The target was a bacterial SCP2 domain-containing protein, or possibly one domain of it.

Target sequence: MEYWKDESEPIKAFLKLFESTKDDKELSEGLKKVNQLIWFDYTEDGPNCSYYWDCRGGKLEAGAGKPAEKPDLVMSLSADNAHRSWSNKLNPVMAITRRKIRVKGSATGLLRLAPKLKKVAVHYERVLKELGWEDKILK

Starting minibinder, 93 residues: SSEAETPEEFARAAELKKQIKENVARAKELVAQLEGYGAAIPDDYERVDIGKGLKEESKKTNDLDGLEFAFQLAQSAVPFLEEKLAEAKRNNS

The two are predicted to dock like this:
Amino acid sequence: MEYWKDESEPIKAFLKLFESTKDDKELSEGLKKVNQLIWFDYTEDGPNCSYYWDCRGGKLEAGAGKPAEKPDLVMSLSADNAHRSWSNKLNPVMAITRRKIRVKGSATGLLRLAPKLKKVAVHYERVLKELGWEDKILK
Amino acid sequence: SSEAETPEEFARAAELKKQIKENVARAKELVAQLEGYGAAIPDDYERVDIGKGLKEESKKTNDLDGLEFAFQLAQSAVPFLEEKLAEAKRNNS
């Protein structure tokens, strides 16, 4: 574990990230266009944890753990690589090609979200500062 | 906005869609060859099913940023699969 003390930290950061993106008109409209239930399953090197984003039918809801319904898209990676990805410090094309990010299901969310990671990273840095985790901000 | 608006931008979008389709078709052919050698196929969502999804989703948009990402991802899969096929051929020769 490079960036995280335990599983509570990434869950807190990533759910707060989702709430921050809802306040950004461009990102929230993009999420509605995704129109998918997305499960982020962090495995391999700990901490192991997961959360989901539910963007279906204009909903913008998120929660900890595996969703009760079958996800349309599953993104599997380590929590450390999730930190790098949301910080826009992991090239998504290379990461997917080299299986650092493993993708199952419909590519709709991938196609619509990956080009926005630079803007998402602005929100992620803000979230880390709000949580008192400036030392986790990647340069 | 990265949505295509000018004739030049629509032409670029059309070219990206063509290139995505061609790369997805090539990747699918390489996966079929790998299956012929009994080689381990990358997760079908990451290579084959993503490829079909990239092709289908690219048809629905003229967002140049999304199309560029889809093209780069489809393009990157080909040399990776070519290397895996070369490995499979060596292991069977």
């Amino acid at each position: 574990m490079e960036y995280w003390k335990d599983e509570s930290e990434p869950i807190k950061a990533f759910l707060k990230l989702f709430e921050s993106t809802k306040d950004d008109k461009e990102l929230s409209e993009g999420l509605k266009k995704v129109n998918q239930l997305i499960w982020f399953d962090y495995t391999e090197d700990g901490p192991n944890c997961s959360y989901y984003w539910d963007c279906r039918g204009g909903k913008l809801e998120a929660g900890a753990g595996k969703p009760a319904e079958k996800p349309d898209l599953v993104m599997s990676l380590s929590a450390d690589n999730a930190h790098r990805s949301w910080s826009n410090k992991l090239n998504p094309v290379m990461a997917i090609t080299r299986r650092k990010i493993r993708v199952k299901g419909s590519a709709t969310g991938l196609l619509r979200l990956a080009p926005k990671l630079k803007k998402v990273a602005v929100h992620y840095e803000r979230v880390l500062k709000e949580l008192g985790w400036e030392d986790k901000i990647l340069k | 906005s990265s949505e295509a608006e000018t004739p030049e931008e629509f032409a670029r979008a059309a070219e990206l869609k063509k290139q995505i389709k061609e790369n997805v078709a090539r990747a699918k052919e390489l996966v079929a060859q790998l299956e012929g050698y009994g080689a381990a196929i990358p997760d079908d969502y990451e290579r084959v099913d993503i490829g079909k999804g990239l092709k289908e989703e690219s048809k629905k948009t003229n967002d140049l940023d999304g199309l560029e990402f889809a093209f780069q991802l489809a393009q990157s899969a080909v040399p990776f699969l070519e290397e895996k096929l070369a490995e499979a051929k060596r292991n069977n020769s």

The site on the target comprised two helical stretches, Pro92 to Arg98 and Ala107 to Pro115, with loop and strand residues between them, including Arg99 and Val103. It mixed hydrophobic side chains with threonines and arginines, and the binder faced it with its second and third helices. All structures and binding effects described here were computed, not measured.

## Step 1: Phe69

With aspartate in place of Phe69, predicted binding to the target was far worse. From the binder's third helix, the phenyl ring had lain against the target's Pro92, Val93, Leu110, Leu111 and Ala114. The variant could not be placed reliably, probably because a short, charged side chain covers little of such a hydrophobic patch and is costly to bury.

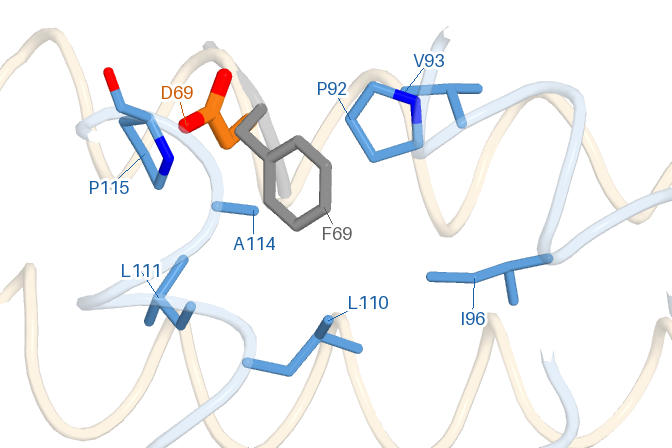
Aspartate (orange) in place of Phe69 (gray), overlaid on the earlier pose, with target residues including Val93, Leu110 and Leu111 in blue. Dashes in these pictures mark polar contacts in a single prediction; the text goes by what most predictions agree on, which may be fewer bonds.

## Step 2: Tyr45

The variant with tryptophan in place of Tyr45 had computed binding on par with the running best, still the starting design. The second-helix tyrosine had touched the target's Val103, whereas tryptophan found no lasting partner. The pose shifted and the binder's Val48 met the target's Val103 and Lys104, perhaps offsetting the loss.

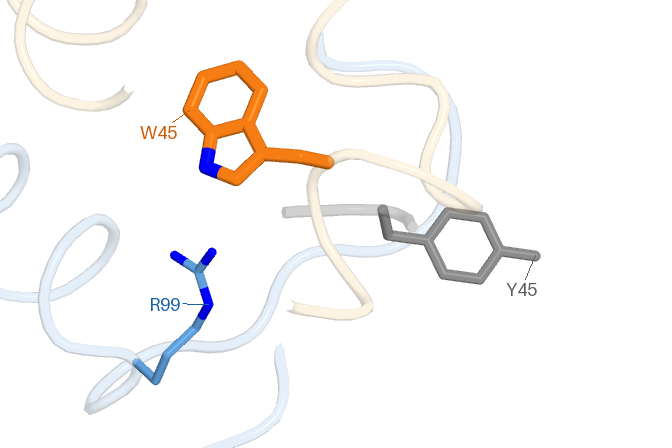
Tryptophan in place of Tyr45 near target Arg99, with the old binder overlaid on the new pose.

## Step 3: Phe69

With methionine in place of Phe69, modelled affinity was far lower than that of the running best. Methionine still reached the target's Pro92, Leu110 and Ala114 but lost Val93 and Leu111, and the binder's Ser76 no longer rested against target Thr97. Hydrophobicity alone seemed insufficient without the breadth of the ring.

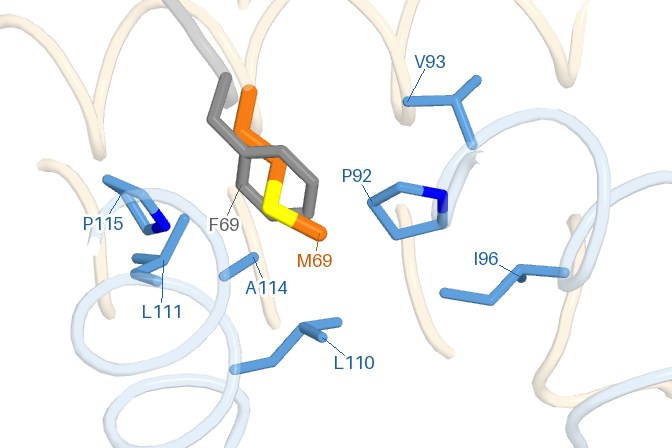
Methionine in place of Phe69, with target Pro92, Val93, Leu110, Leu111 and Ala114.

## Step 4: Tyr45

For phenylalanine in place of Tyr45, the predicted difference in binding was negligible. Removing the hydroxyl left a ring with no consistent hold on the target, which suggested that tyrosine's contact with target Val103 had contributed little.

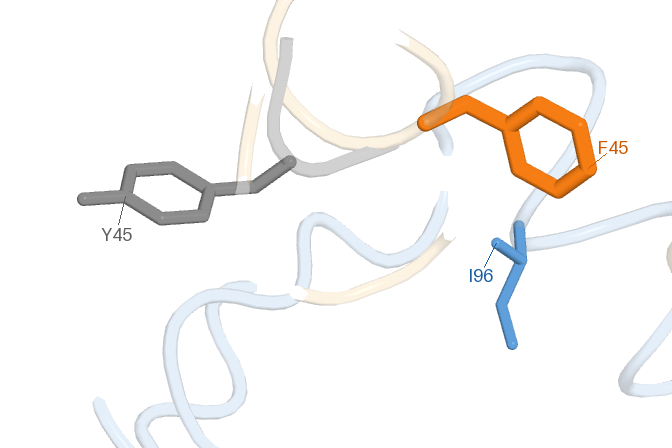
Phenylalanine in place of Tyr45 near target Ile96, with the old binder overlaid on the new pose.

## Step 5: Phe80

According to the prediction, tyrosine in place of Phe80 made the binder neither better nor worse at holding the target. The third-helix phenylalanine had leaned on target Thr97, while tyrosine only grazed that residue and target Arg99. This fairly polar part of the site apparently accepted either ring.

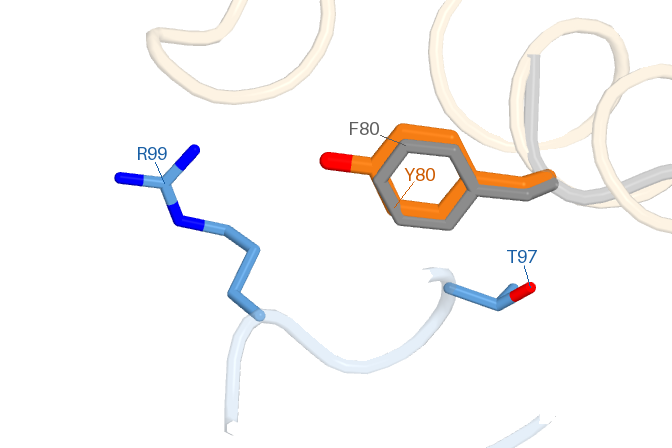
Tyrosine in place of Phe80, with target Thr97 and Arg99.

## Step 6: Tyr45

The variant with lysine in place of Tyr45 was predicted to bind far more strongly, and it became the running best. Lysine gave up the contact with target Val103 and made no stable new one. Tryptophan and phenylalanine had lost the same contact without benefit, so the contacts did not explain the gain.

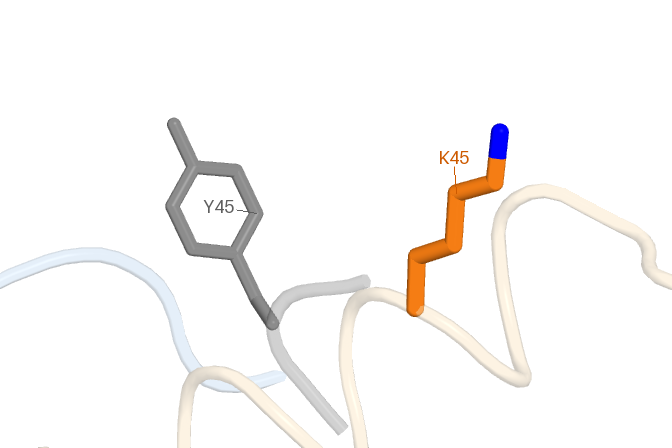
Lysine in place of Tyr45, with the old binder overlaid on the new pose and no target residue near enough to draw.

## Step 7: Gly66

With alanine in place of Gly66, added to the Lys45 design, computed binding was essentially unaffected. In the third helix, glycine had skimmed the target's Leu111 and Pro115, and the new methyl group settled against Leu111. That gain may have been cancelled elsewhere: the binder's Ile50 lost target Val103, and its Phe69 lost target Pro92 and Leu111.

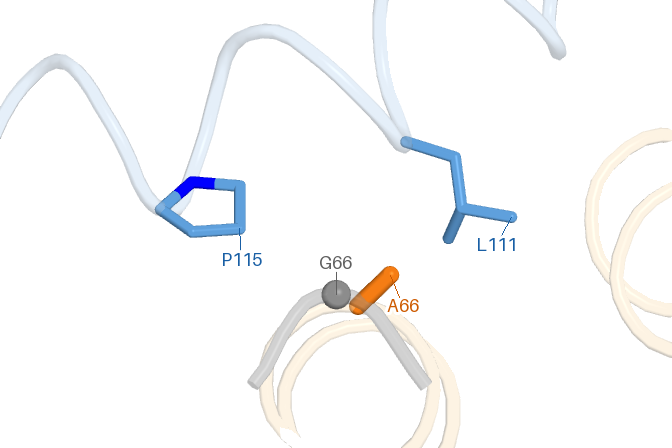
Alanine in place of Gly66, with target Leu111 and Pro115.

## Step 8: Phe69

The variant with leucine in place of Phe69 had far weaker predicted binding than the running best. The ring had spanned the target's hydrophobic patch from Pro92 and Val93 across to Leu110, Leu111 and Ala114, but leucine yielded no dependable pose. As with methionine, a smaller nonaromatic side chain seemed unable to fill that space.

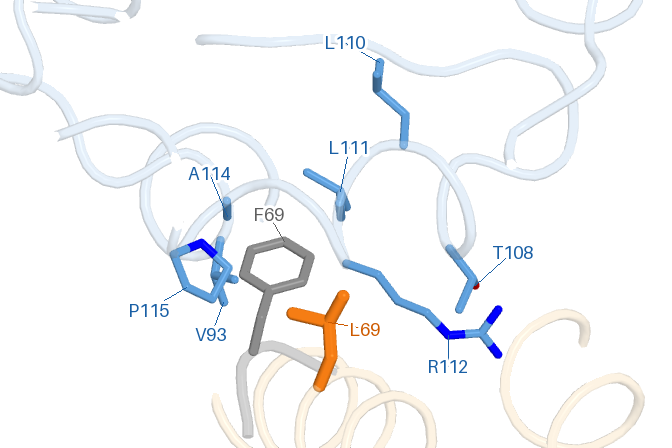
Leucine in place of Phe69, with target Val93, Leu110, Leu111 and Ala114.

## Step 9: Thr61

With glutamate in place of Thr61, modelled affinity was about the same as that of the running best. This loop residue's hydrogen bond to target Arg112 became a salt bridge, and the binder's Glu3 and Asp63 also paired with that arginine. Charge pairs often barely repay the cost of shedding water, which may have been the case here.

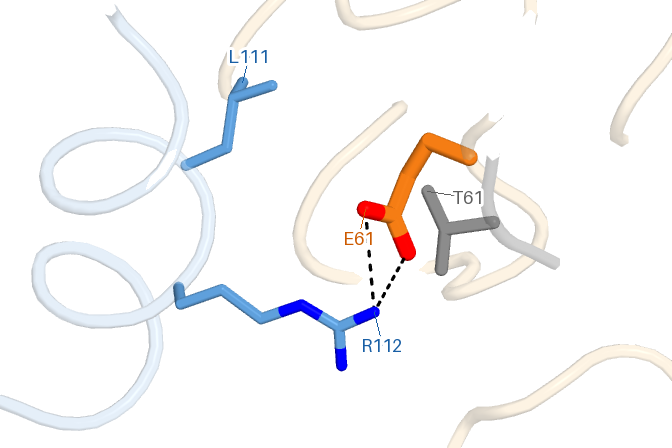
Glutamate in place of Thr61, with target Leu111 and Arg112.

## Step 10: Leu34

For isoleucine in place of Leu34, no real shift in binding was computed. The position lay in the binder's first helix, and neither of these similar hydrophobic side chains engaged the target consistently.

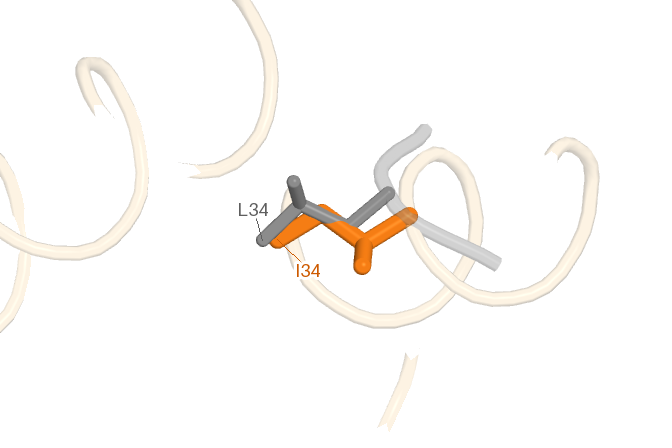
Isoleucine in place of Leu34, with no target residue near enough to draw.

## Step 11: Ala77

According to the prediction, leucine in place of Ala77 made the binder better at holding the target, and it joined Lys45 in the running best. Alanine had made no lasting contact from the third helix, whereas leucine reached target Thr97. The binder's Ile50, Leu54 and Phe80 also gained contacts with target Ile96, Leu111 and Thr97, respectively, while its Gln72 and Ser76 lost their packing against target Val93 and Thr97. The longer side chain plausibly filled a gap and helped seat both helices.

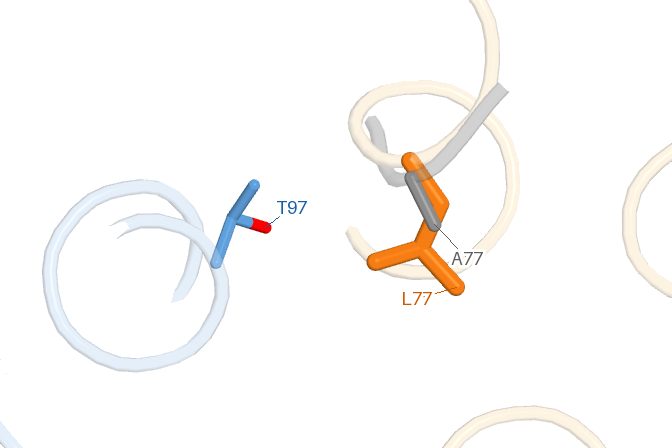
Leucine in place of Ala77, with target Thr97.

## Step 12: Leu54

The variant with tryptophan in place of Leu54 was predicted to bind far less strongly than the running best. From the second helix, leucine had fitted against the target's Ala107, Leu110 and Leu111; tryptophan met target Ile96 instead. Although the binder's Ala70 picked up target Leu111, its Ile50 and Leu77 lost target Ile96 and Thr97. The indole was probably too bulky, disturbing its neighbours' fit.

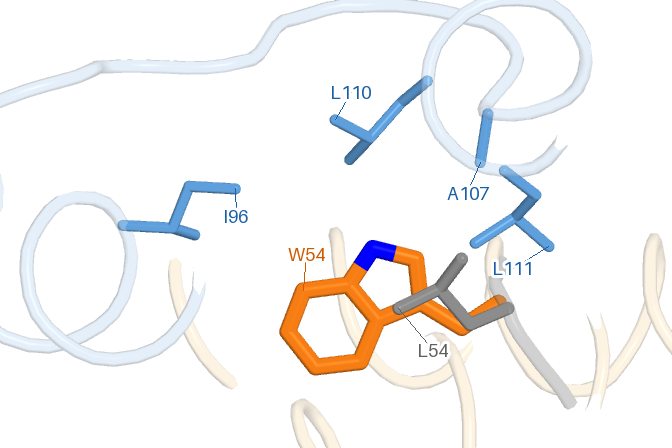
Tryptophan in place of Leu54, with target Ile96, Ala107, Leu110 and Leu111.

## Step 13: Asp63

With alanine in place of Asp63, modelled binding was largely unaffected. The loop aspartate had only brushed target Arg112, so there was probably little to lose. Alanine made no regular contact, while the binder's Asp65 gained a salt bridge to target Lys116.

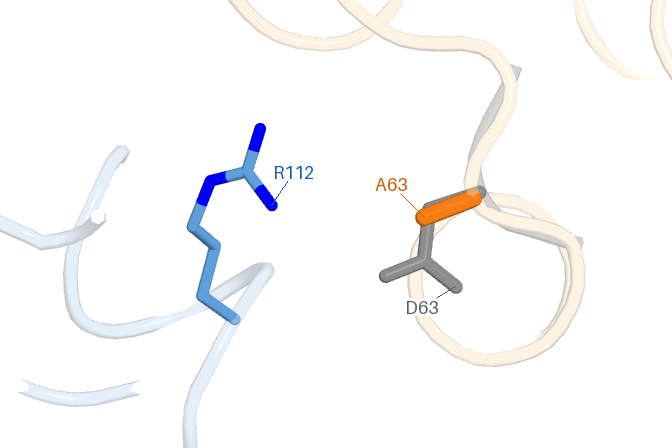
Alanine in place of Asp63, with target Arg112.

## Step 14: Gly53

The variant with serine in place of Gly53 matched the running best in computed binding. The second-helix glycine had scarcely reached target Ala107, whereas serine hydrogen-bonded to the backbone of target Gly105 and Ala107. The binder's Ile50 lost target Ile96, however, so the polar gain may have been balanced by poorer packing.

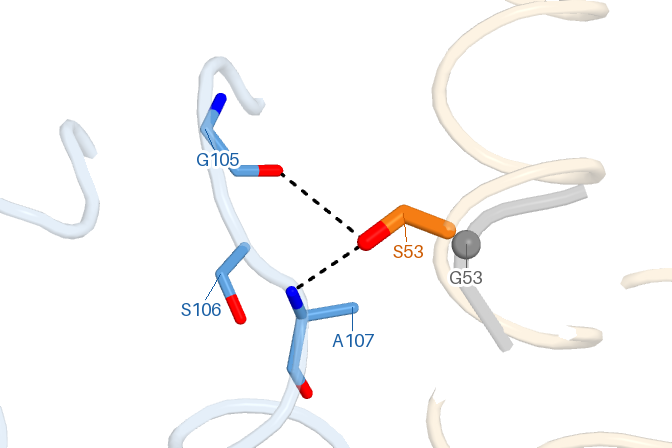
Serine in place of Gly53, with target Gly105, Ser106 and Ala107.

## Step 15: Leu73

With lysine in place of Leu73, predicted affinity fell far below that of the running best. The third-helix leucine had covered the target's Val93 and Ile96, and the variant had no trustworthy bound arrangement. The likely cause was the cost of burying a charge against those nonpolar side chains.

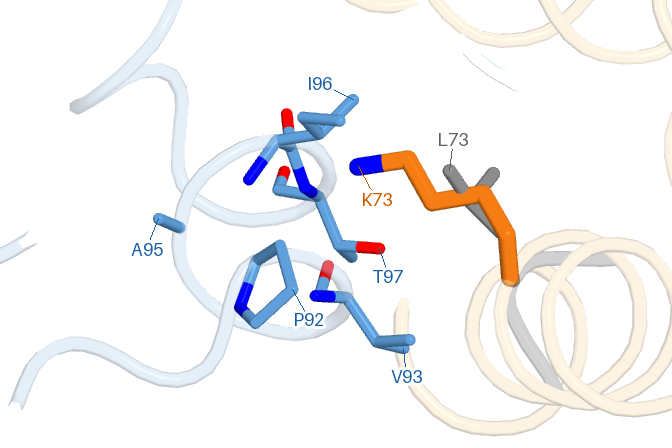
Lysine in place of Leu73, overlaid on the earlier pose, with target Val93, Ile96 and Thr97.

## Step 16: Glu46

For aspartate in place of Glu46, the expected effect on binding was minimal. The shorter acid kept this second-helix position's packing and salt bridge with target Arg99 and added a bridge to target Lys104. Either carboxylate appeared to suit this basic part of the site.

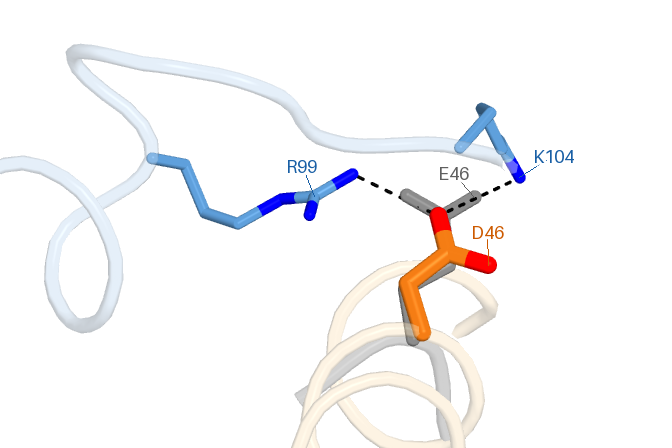
Aspartate in place of Glu46, with target Arg99 and Lys104.

## Step 17: Glu9

According to the prediction, aspartate in place of Glu9 left the binder about as good at holding the target. The change preserved the charge at a first-helix position that had no persistent target contact before or after.

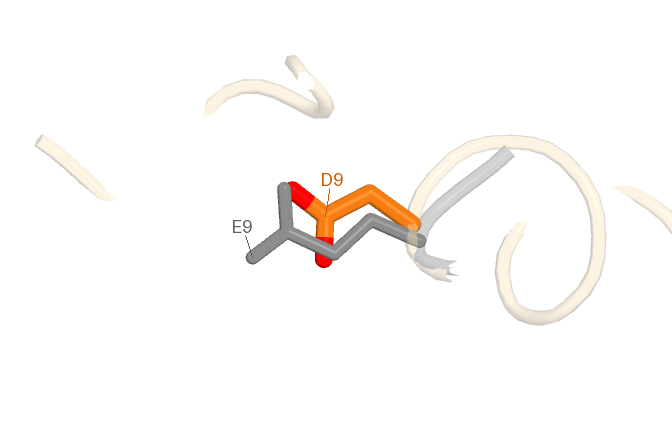
Aspartate in place of Glu9, with no target residue near enough to draw.

## Step 18: Asp63

The variant with glycine in place of Asp63 was predicted to bind about as strongly as the running best. As with alanine, the faint contact with target Arg112 disappeared and the binder's Asp65 paired with target Lys116. The side chain at this loop position seemed dispensable.

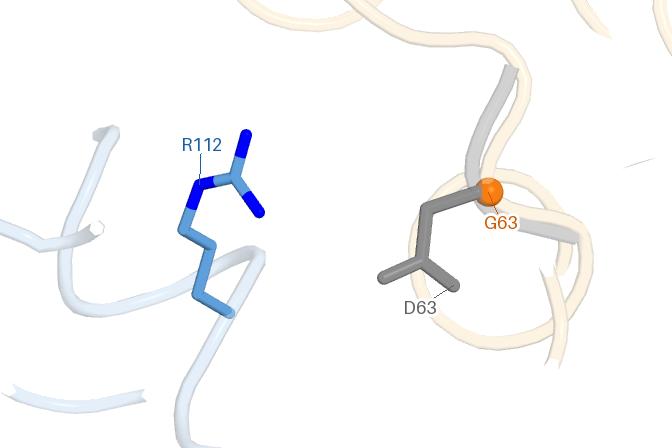
Glycine in place of Asp63, with target Arg112.

## The final design and what the target wanted

The best design carried two changes, lysine in place of Tyr45 and leucine in place of Ala77. Its predicted binding was far better than that of the starting design, and its interface was modelled with confidence.

Final sequence: SSEAETPEEFARAAELKKQIKENVARAKELVAQLEGYGAAIPDDKERVDIGKGLKEESKKTNDLDGLEFAFQLAQSLVPFLEEKLAEAKRNNS

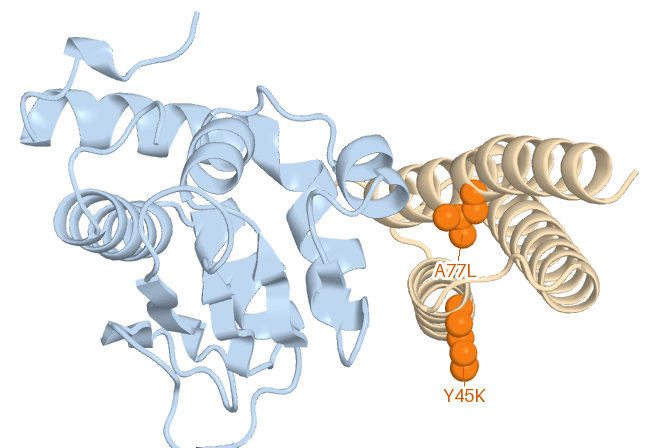
The final complex, with the target pale blue, the binder pale orange, and the binder's Lys45 and Leu77 side chains as orange spheres.

The predictions favored a closely fitted hydrophobic centre. This meant the aromatic ring of Phe69 across the target's Pro92, Val93, Leu110, Leu111 and Ala114, flanked by medium-sized aliphatic side chains: Leu54 against target Ala107, Leu110 and Leu111, and Leu73 against target Val93 and Ile96. Leu77 extended the packing to target Thr97, with Ile50 and Phe80 adding further contact. At binder position 45, lysine was favored over all three aromatics, for reasons the contacts did not reveal.

Around that centre, the binder's Asp43 and Glu46 paired with target Arg99, its Arg47 and Ser76 hydrogen-bonded to target Thr97, and its Glu57 to target Thr108. Of these, only Glu46 was varied, and either acid served. Additional salt bridges and hydrogen bonds brought no clear predicted gain. The predictions argued most strongly against putting a charge in the hydrophobic centre, trading the Phe69 ring for a smaller aliphatic side chain, or crowding binder position 54 with a bulky ring.